Side-chain replacements in a minibinder against Parashewanella deoxycytidylate deaminase

A surface that mixes nonpolar and charged side chains is awkward to bind, because a partner must cover the nonpolar groups without leaving their polar neighbors stripped of water and unpaired. The largely helical site considered here, on deoxycytidylate deaminase from Parashewanella, poses this problem to a 65-residue minibinder.

Target sequence: MLYSWRKPAFRDTETGVYNHTYFIEAFNREWQKHLSKQQGLALLYLRTNIDEIPNMSPVIKKLSSKLKSRLLRNNDLIARHEKGYFTIGVFNVDDYGMKATIQRVTDAIEEVRLDAHHNYNQRFDCKITAGHCMPSICKQSDGLFIKVKKASEKLANQPKKQLEVIYWD

Starting binder sequence: MTPEQRAARAEMEALMETVIDLARRGLTGSAEYDRAFLRFFRLYMGTPGQNDLAAEYLRRRREAQ

The two are predicted to dock like this:
Amino acid sequence: MLYSWRKPAFRDTETGVYNHTYFIEAFNREWQKHLSKQQGLALLYLRTNIDEIPNMSPVIKKLSSKLKSRLLRNNDLIARHEKGYFTIGVFNVDDYGMKATIQRVTDAIEEVRLDAHHNYNQRFDCKITAGHCMPSICKQSDGLFIKVKKASEKLANQPKKQLEVIYWD
Amino acid sequence: MTPEQRAARAEMEALMETVIDLARRGLTGSAEYDRAFLRFFRLYMGTPGQNDLAAEYLRRRREAQ
Repeated sequence: MLYSWRKPAFRDTETGVYNHTYFIEAFNREWQKHLSKQQGLALLYLRTNIDEIPNMSPVIKKLSSKLKSRLLRNNDLIARHEKGYFTIGVFNVDDYGMKATIQRVTDAIEEVRLDAHHNYNQRFDCKITAGHCMPSICKQSDGLFIKVKKASEKLANQPKKQLEVIYWD
Repeated sequence: MTPEQRAARAEMEALMETVIDLARRGLTGSAEYDRAFLRFFRLYMGTPGQNDLAAEYLRRRREAQ
């Protein structure tokens, strides 16, 4: 009997990072651990412009590679939702740790932006929305997903702003 | 909305009913709850807008606790 379920169901085939279904499941498991241990966590939502520009597949693969190389803590989660959205889970972090992760992600985005320009003559853009939370009995992961996604859509309407940070504490 | 977005919205509305019904019945640990929850949030995070639906979801989830 071949045991192969969940393997293709939890990875994005184009990039090799997790798919969003697995991310939500794993993030929710981490949420419960952090609730019991009174530890903070962060959710980063990355919104790219690849939906607007065809032929961005090499660029999105490069982004995935750079993110993986810069987010190598054992428990960090990186996933791709359809098209050009990425989510990142960062665990057992305070505000300082989240901001350090944001800086590493920002550096990866800048490397990809330059590469897209120089090697593919494409204008790559990626905005970051980050949310920090101390899980509690009255705060569940669905609330953080909703807050961060709403903030991401507000940020998308601000052409010169690249970063929004929210605190649900 | 595009036809794809309307279809996603309709599916999210049905999934919300399933999630809330199961939560009211104390079945938040069930596989059926997990599948509906994961599908709902996959669609929500990938569909522009839907802030009215998200607000209704949160209200009803609080009531089901």

All structures and binding effects, however plausible, are computed rather than measured. Replacements are always in the binder, and each variant is made from and compared with the template, the best design so far.

The first variant is Phe41Met + Asn51Asp. In the starting binder, Phe41 of helix 2 rests against target Asp142, Phe145 and Ile146, while Asn51 of helix 3 meets target Lys150. The predicted effect on affinity is strongly detrimental. No reliable bound arrangement emerges, so the cost cannot be divided between the lost ring and the added charge.

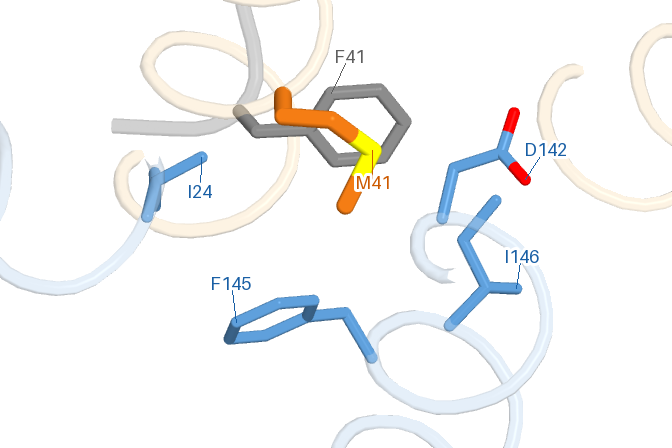
Phe41Met beside target Ile24, Asp142, Phe145 and Ile146, with the old side chain in gray, the new one in orange and target residues in blue. Dashes in these pictures mark polar contacts in a single prediction; the text counts only contacts that most of the models share.

Next, Pro48Asn + Gly49Arg is examined. In the binder loop between helices 2 and 3, Pro48 grazes target Lys149 and Glu153, and Gly49 forms backbone hydrogen bonds with both. Modelled binding is greatly diminished, and the binder's placement becomes uncertain. Proline restricts a backbone and glycine frees it, so either replacement may disturb the shape of the loop.

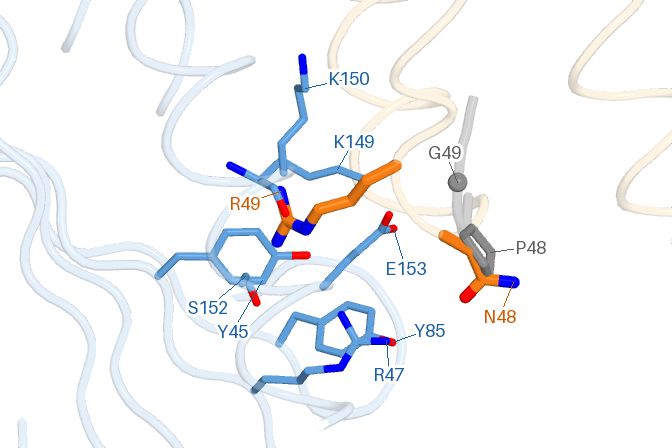
Pro48Asn + Gly49Arg, overlaid on the template's pose, near target Lys149, Lys150 and Glu153.

Asn51Phe + Leu58Phe puts aromatic rings at helix 3 positions that touch target Lys150 and Ile146, respectively. The computed effect is highly unfavorable for binding. The new contacts cannot be assigned with confidence, although one or both rings may be too bulky for the space.

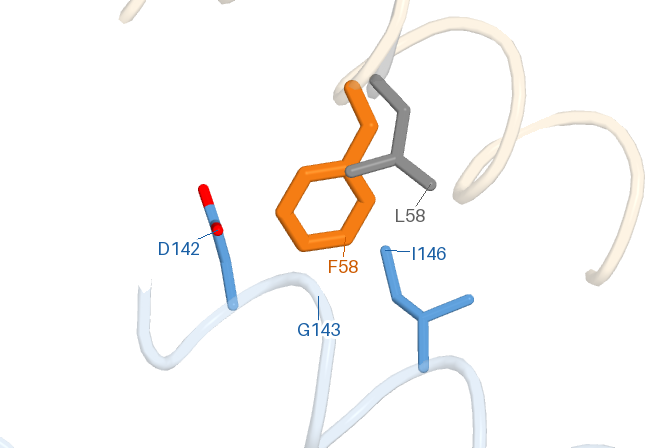
Leu58Phe, overlaid on the template's pose, with target Asp142, Gly143 and Ile146.

Phe41Met + Thr47Tyr replaces the ring lying on target Asp142, Phe145 and Ile146, along with a loop residue that has a backbone hydrogen bond to target Lys149. This variant is expected to associate less readily than the template. It yields no dependable structure of the complex. Its shared replacement with the first variant casts suspicion on methionine, but neither variant isolates it.

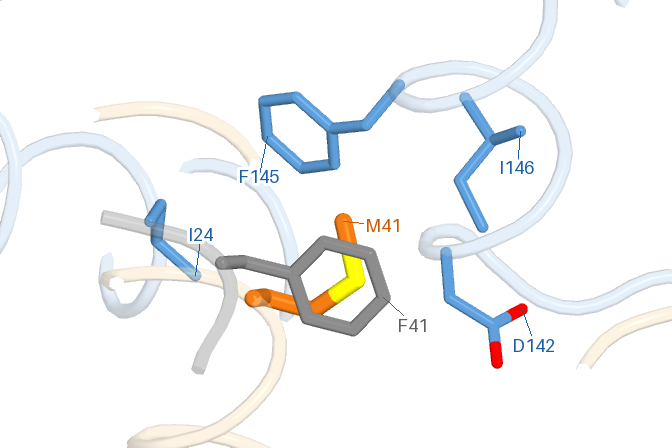
Phe41Met among target Ile24, Asp142, Phe145 and Ile146.

Phe41Ser changes only the residue facing target Asp142, Phe145 and Ile146. In this variant, the predicted interaction is severely weakened. The bound geometry is unresolved, but a small polar serine probably cannot cover the nonpolar patch as phenylalanine does.

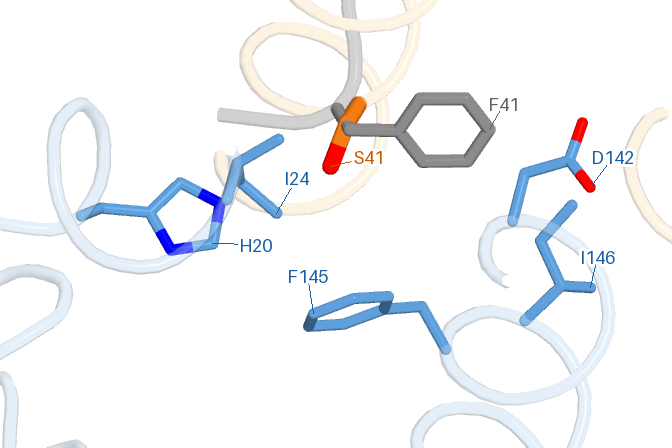
Phe41Ser with target His20, Ile24, Asp142, Phe145 and Ile146.

Tyr44Gln replaces a helix 2 residue that lies against target Ile146 and Lys149 and makes a backbone hydrogen bond with the latter. The expected effect on affinity is sharply detrimental, with no trustworthy placement of the binder. Glutamine offers the same backbone groups, so the loss of the ring's broad packing surface is the likelier cause.

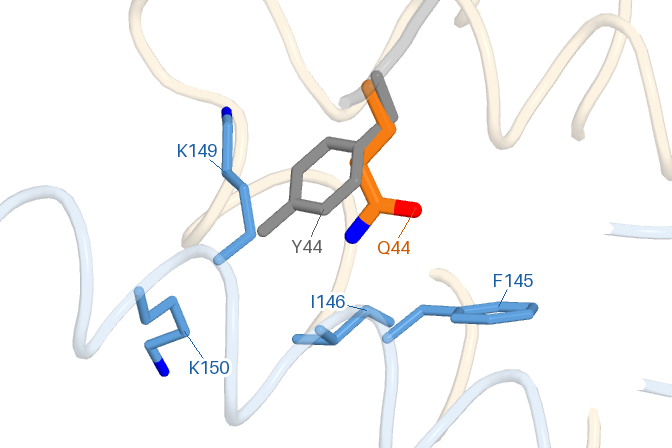
Tyr44Gln, overlaid on the template's pose, beside target Phe145, Ile146, Lys149 and Lys150.

Here Ala55Asp is examined, at a helix 3 position with no persistent target contact. Predicted binding is greatly enhanced, and the variant becomes the template. The new aspartate forms a salt bridge with target Lys150. Elsewhere, binder Arg42 gains contact with target His20, and binder Met45 with target His81. The benefit plausibly comes from adding a charge pair at a position that has no contact to lose.

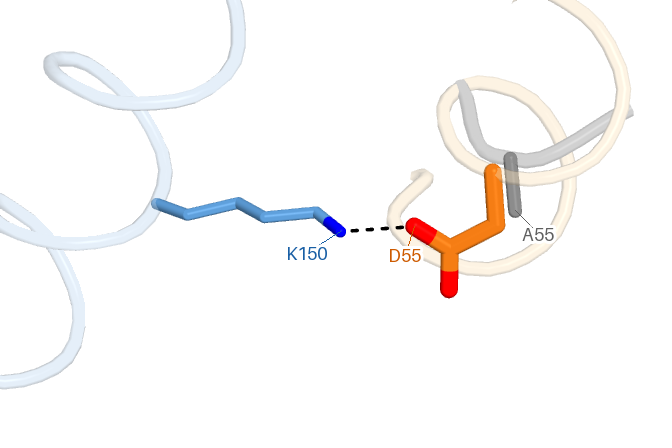
Ala55Asp and target Lys150.

Arg61Leu removes a positive helix 3 side chain that only brushes target Asp142. The modelled effect is very unfavorable for binding, and no clear docking arrangement remains. So slight a contact does not readily explain a loss this large.

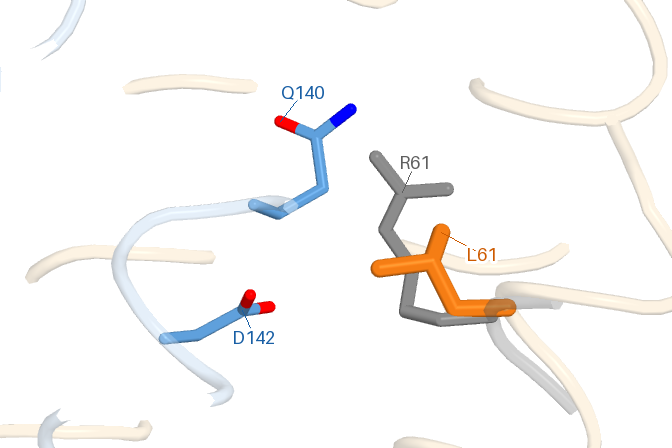
Arg61Leu near target Gln140 and Asp142.

Phe41Met + Arg42Thr alters adjacent binder residues. Phe41 covers target Asp142, Phe145 and Ile146, while Arg42 touches target His20 and forms a salt bridge with target Glu82. The variant is predicted to associate far less readily than the template. Binder Met41 reaches target Ile24 but leaves Ile146, and binder Thr42 keeps the His20 contact without the salt bridge. Binder Phe37 also loses target Ile24, and binder Met45 loses target His81 and its backbone hydrogen bond to target Tyr45. The pair appears to loosen the fit along helix 2.

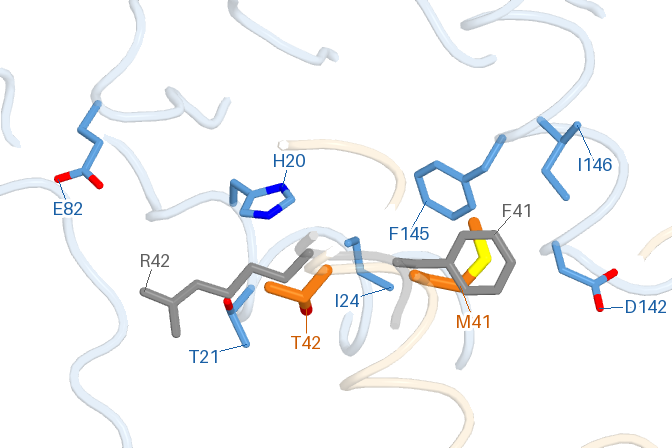
Phe41Met + Arg42Thr with target His20, Ile24, Glu82, Asp142, Phe145 and Ile146.

Phe37Leu + Tyr44Ile exchanges aromatic for aliphatic side chains, the first facing target Ile24 and Asp142 and the second target Ile146 and Lys149. The computed interaction is much weakened, and its geometry is uncertain. The result agrees with a need for the ring at position 44, although Phe37Leu may contribute.

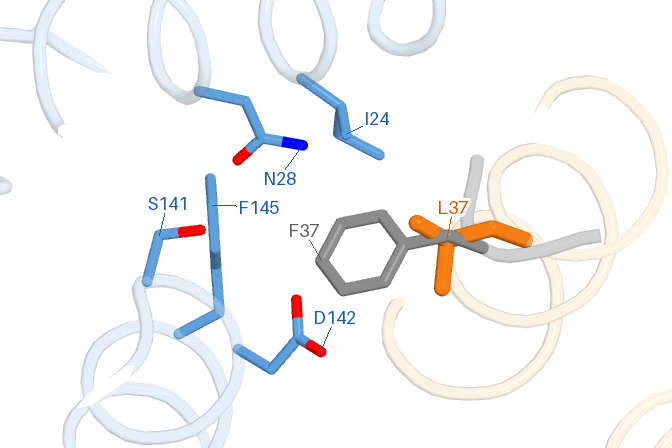
Phe37Leu beside target Ile24, Asn28 and Asp142.

Val19Ile + Leu38Phe enlarges a helix 1 residue with no lasting target contact and a helix 2 residue that sits on target Ile24 and Glu25. The predicted effect on affinity is heavily detrimental. Without a reliable complex, crowding at the interface cannot be distinguished from a disturbance within the binder.

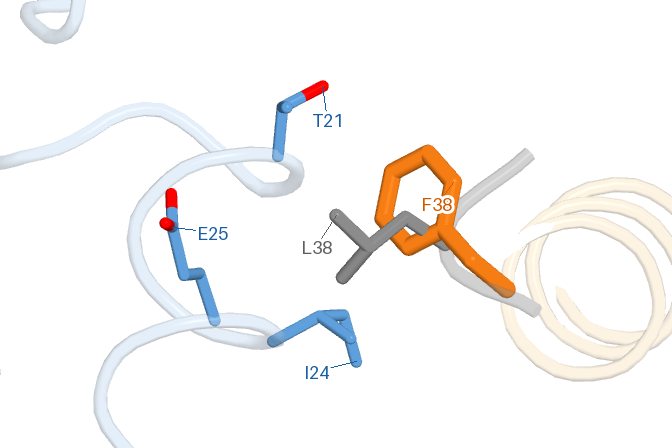
Leu38Phe with target Thr21, Ile24 and Glu25.

Phe41Ile + Arg61Leu is examined next, replacing the ring on target Asp142, Phe145 and Ile146 and the arginine that skims Asp142. Modelled binding is enhanced, and both replacements enter the template. Binder Ile41 keeps the ring's partners and adds target Ile24, while binder Leu61 only grazes target Gln140 and Asp142. Binder Tyr33 now touches and hydrogen bonds to target Gln140, and binder Leu38 trades target Glu25 for Asn28. Binder Phe37 gives up target Ile24, and the salt bridge to target Glu82 disappears. Because Arg61Leu alone fares badly on the same template, the gain points to isoleucine, whose compact, branched shape may seat helix 2 better.

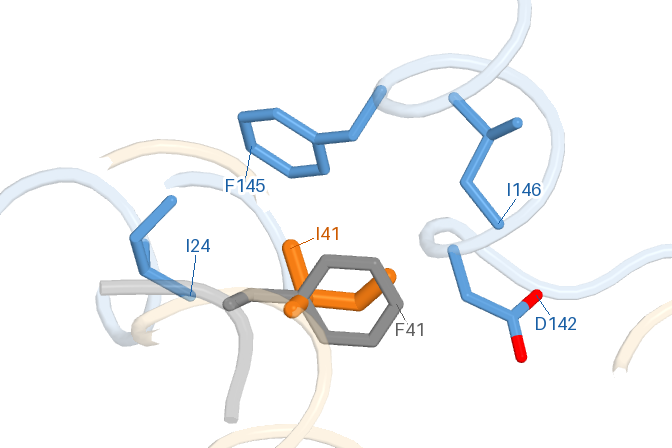
Phe41Ile among target Ile24, Asp142, Phe145 and Ile146.

Asn51Met + Leu58Val returns to helix 3, where binder Asn51 touches target Lys150 and now hydrogen bonds to Glu153, and binder Leu58 meets target Ile146. The expected effect is strongly unfavorable for binding. No bound position is well defined, but losing the amide's hydrogen bond or the leucine's reach could be responsible.

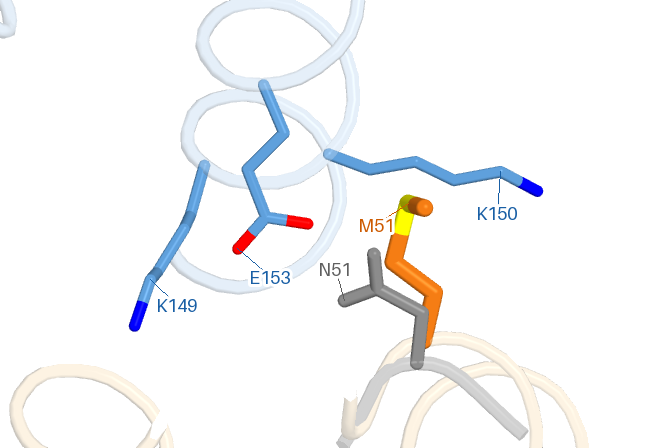
Asn51Met near target Lys149, Lys150 and Glu153.

Ile41Met + Tyr57Pro replaces the isoleucine set among target Ile24, Asp142, Phe145 and Ile146, and a tyrosine that lies on target Asp142 and Ile146 and hydrogen bonds to the aspartate. The variant is computed to associate much less readily than the template, and cannot be placed reliably. Proline lacks the hydroxyl and tends to break helices, so it may add to any cost of methionine.

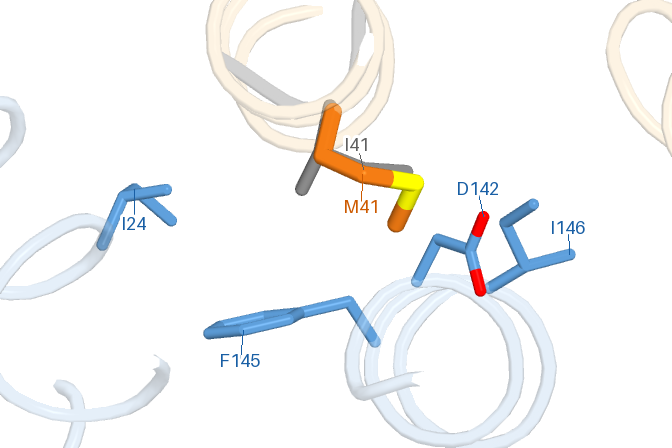
Ile41Met, overlaid on the template's pose, with target Ile24, Asp142, Phe145 and Ile146.

Arg42His + Gly49His alters residues with backbone hydrogen bonds to the target, the arginine to His20 and the glycine to Lys149 and Glu153. The arginine also touches target Thr21. In this variant, the predicted interaction is weakened. Binder His42 contacts target His20 and Thr21 and hydrogen bonds to the latter, whereas binder His49 holds no stable contact. The loop is thus the more likely source of the loss, though neither replacement is tested alone.

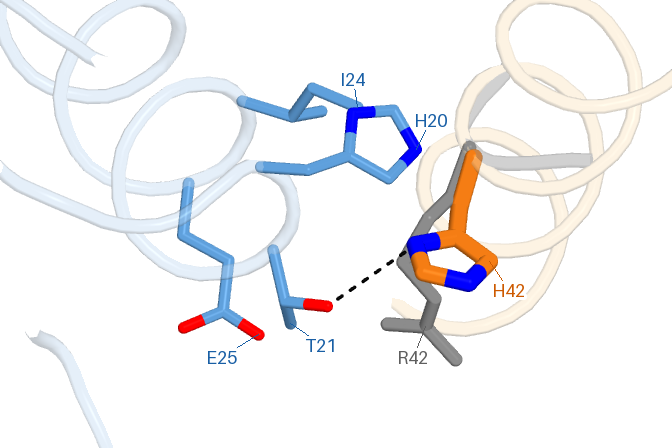
Arg42His beside target His20, Thr21, Ile24 and Glu25.

Phe37Arg + Arg42Asn replaces a ring now resting on target Gln140 and Asp142, and the arginine at target His20 and Thr21. The predicted effect on affinity is beneficial, and both replacements are carried forward. Binder Arg37 forms a salt bridge with target Asp142 and hydrogen bonds to Asn28 and Gln140. Binder Asn42 keeps the backbone bond to target His20, hydrogen bonds to Thr21 and touches Ile24. Binder Leu38 and Leu58 pick up target Glu25 and Gly143, respectively, while binder Tyr33 retains only its hydrogen bond to target Gln140. Better matching of polar groups probably underlies the pair's advantage.

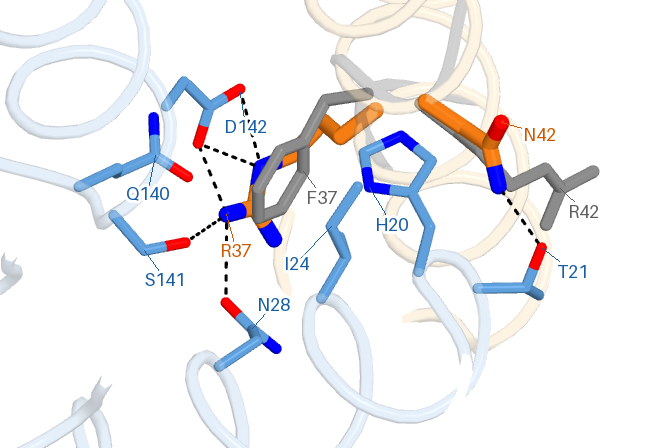
Phe37Arg + Arg42Asn with target His20, Thr21, Ile24, Asn28, Gln140 and Asp142.

Ile41Met + Met45Phe changes the isoleucine touching target Ile24, Asp142, Phe145 and Ile146, and a methionine that lies against target His20, Tyr45, Phe145 and Lys149 with a backbone hydrogen bond to Tyr85. Computed binding is greatly diminished. Binder Met41 misses target Phe145, and binder Phe45 engages target His81 in place of Tyr45 and Tyr85. Binder Asn42 leaves target Ile24, and binder Tyr44 and Thr47 lose their backbone bonds to target Lys149, suggesting that the pair displaces the end of helix 2.

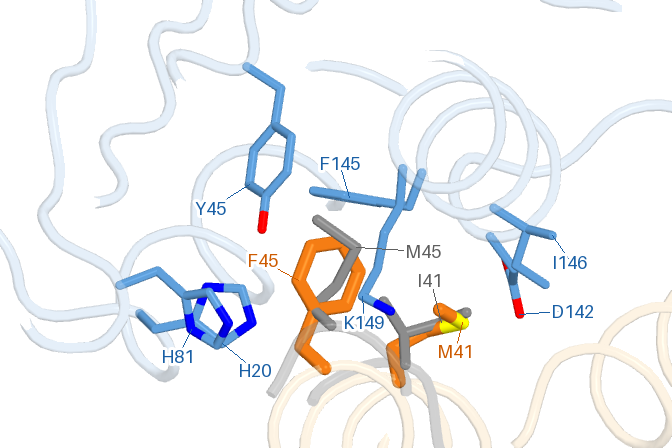
Ile41Met + Met45Phe with target His20, Tyr45, His81, Phe145, Ile146 and Lys149.

Tyr33His shortens a helix 2 side chain that hydrogen bonds to target Gln140. The expected effect is about neutral for binding, and the template stays. Histidine makes no steady contact, which implies that this hydrogen bond contributes little.

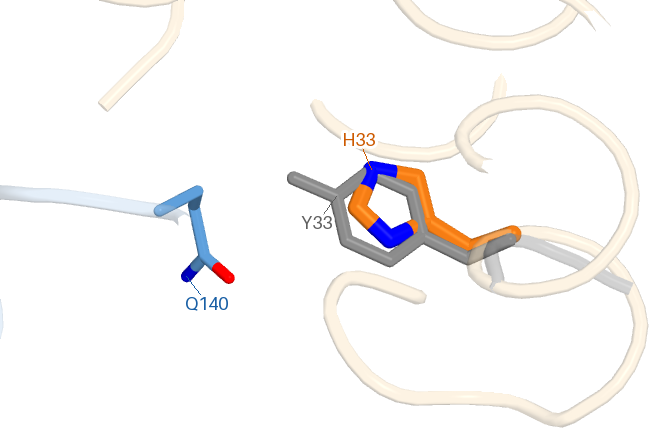
Tyr33His and target Gln140.

Tyr33Leu + Leu38Tyr replaces the same partner of target Gln140, together with the leucine on target Ile24, Glu25 and Asn28. The variant is predicted to associate about as readily as the template, which is retained. Binder Leu33 has no lasting contact, while binder Tyr38 keeps the leucine's partners and hydrogen bonds to target Asn28. Binder Asn42 gains hydrogen bonds to target His20 and His81 but loses that to Thr21. The bonds from binder Arg37 to target Gln140 and from binder Met45 to target Tyr85 also go, so gains and losses appear to cancel.

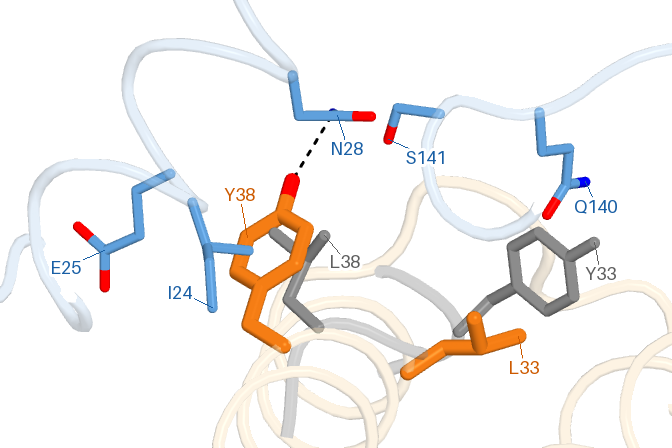
Tyr33Leu + Leu38Tyr near target Ile24, Glu25, Asn28 and Gln140.

The highest-ranked design of the series carries Phe37Arg + Phe41Ile + Arg42Asn + Ala55Asp + Arg61Leu. Its interface is modelled with confidence, and its predicted binding is far better than that of the starting design.

Final binder sequence: MTPEQRAARAEMEALMETVIDLARRGLTGSAEYDRARLRFINLYMGTPGQNDLADEYLRRLREAQ

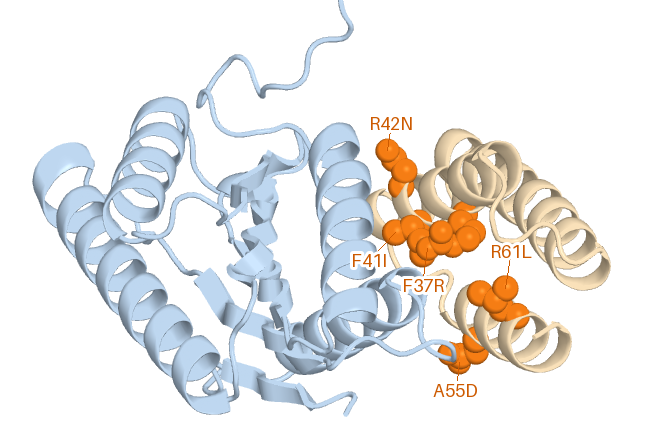
The whole final complex, with the target in pale blue, the binder in pale orange and side chains that differ from the start as orange spheres.

Against this target, the predictions favor a nonpolar center with matched polar groups around it. Binder Leu38, Ile41, Tyr44, Met45, Ala54, Tyr57 and Leu58 together cover target Ile24, Phe145 and Ile146. Position 41 does best with isoleucine, tested only alongside Leu61, and position 44 appears to need its aromatic ring. Around this center, the clearest gain comes from aspartate at binder position 55, opposite target Lys150. Arginine at 37, facing target Asp142, and asparagine at 42, facing target His20 and Thr21, are favored as a pair. Position 33 tolerates change, and position 38 accepts tyrosine in the combination tested.

The predictions argue against serine at 41, glutamine at 44, and leucine at 61 while position 41 remains phenylalanine. On the weaker evidence of combined replacements, they also disfavor methionine at 41, phenylalanine at 45 and proline at 57. They favor keeping binder Asn51 and Leu58, as well as the Gly49 loop with its backbone hydrogen bonds to target Lys149 and Glu153.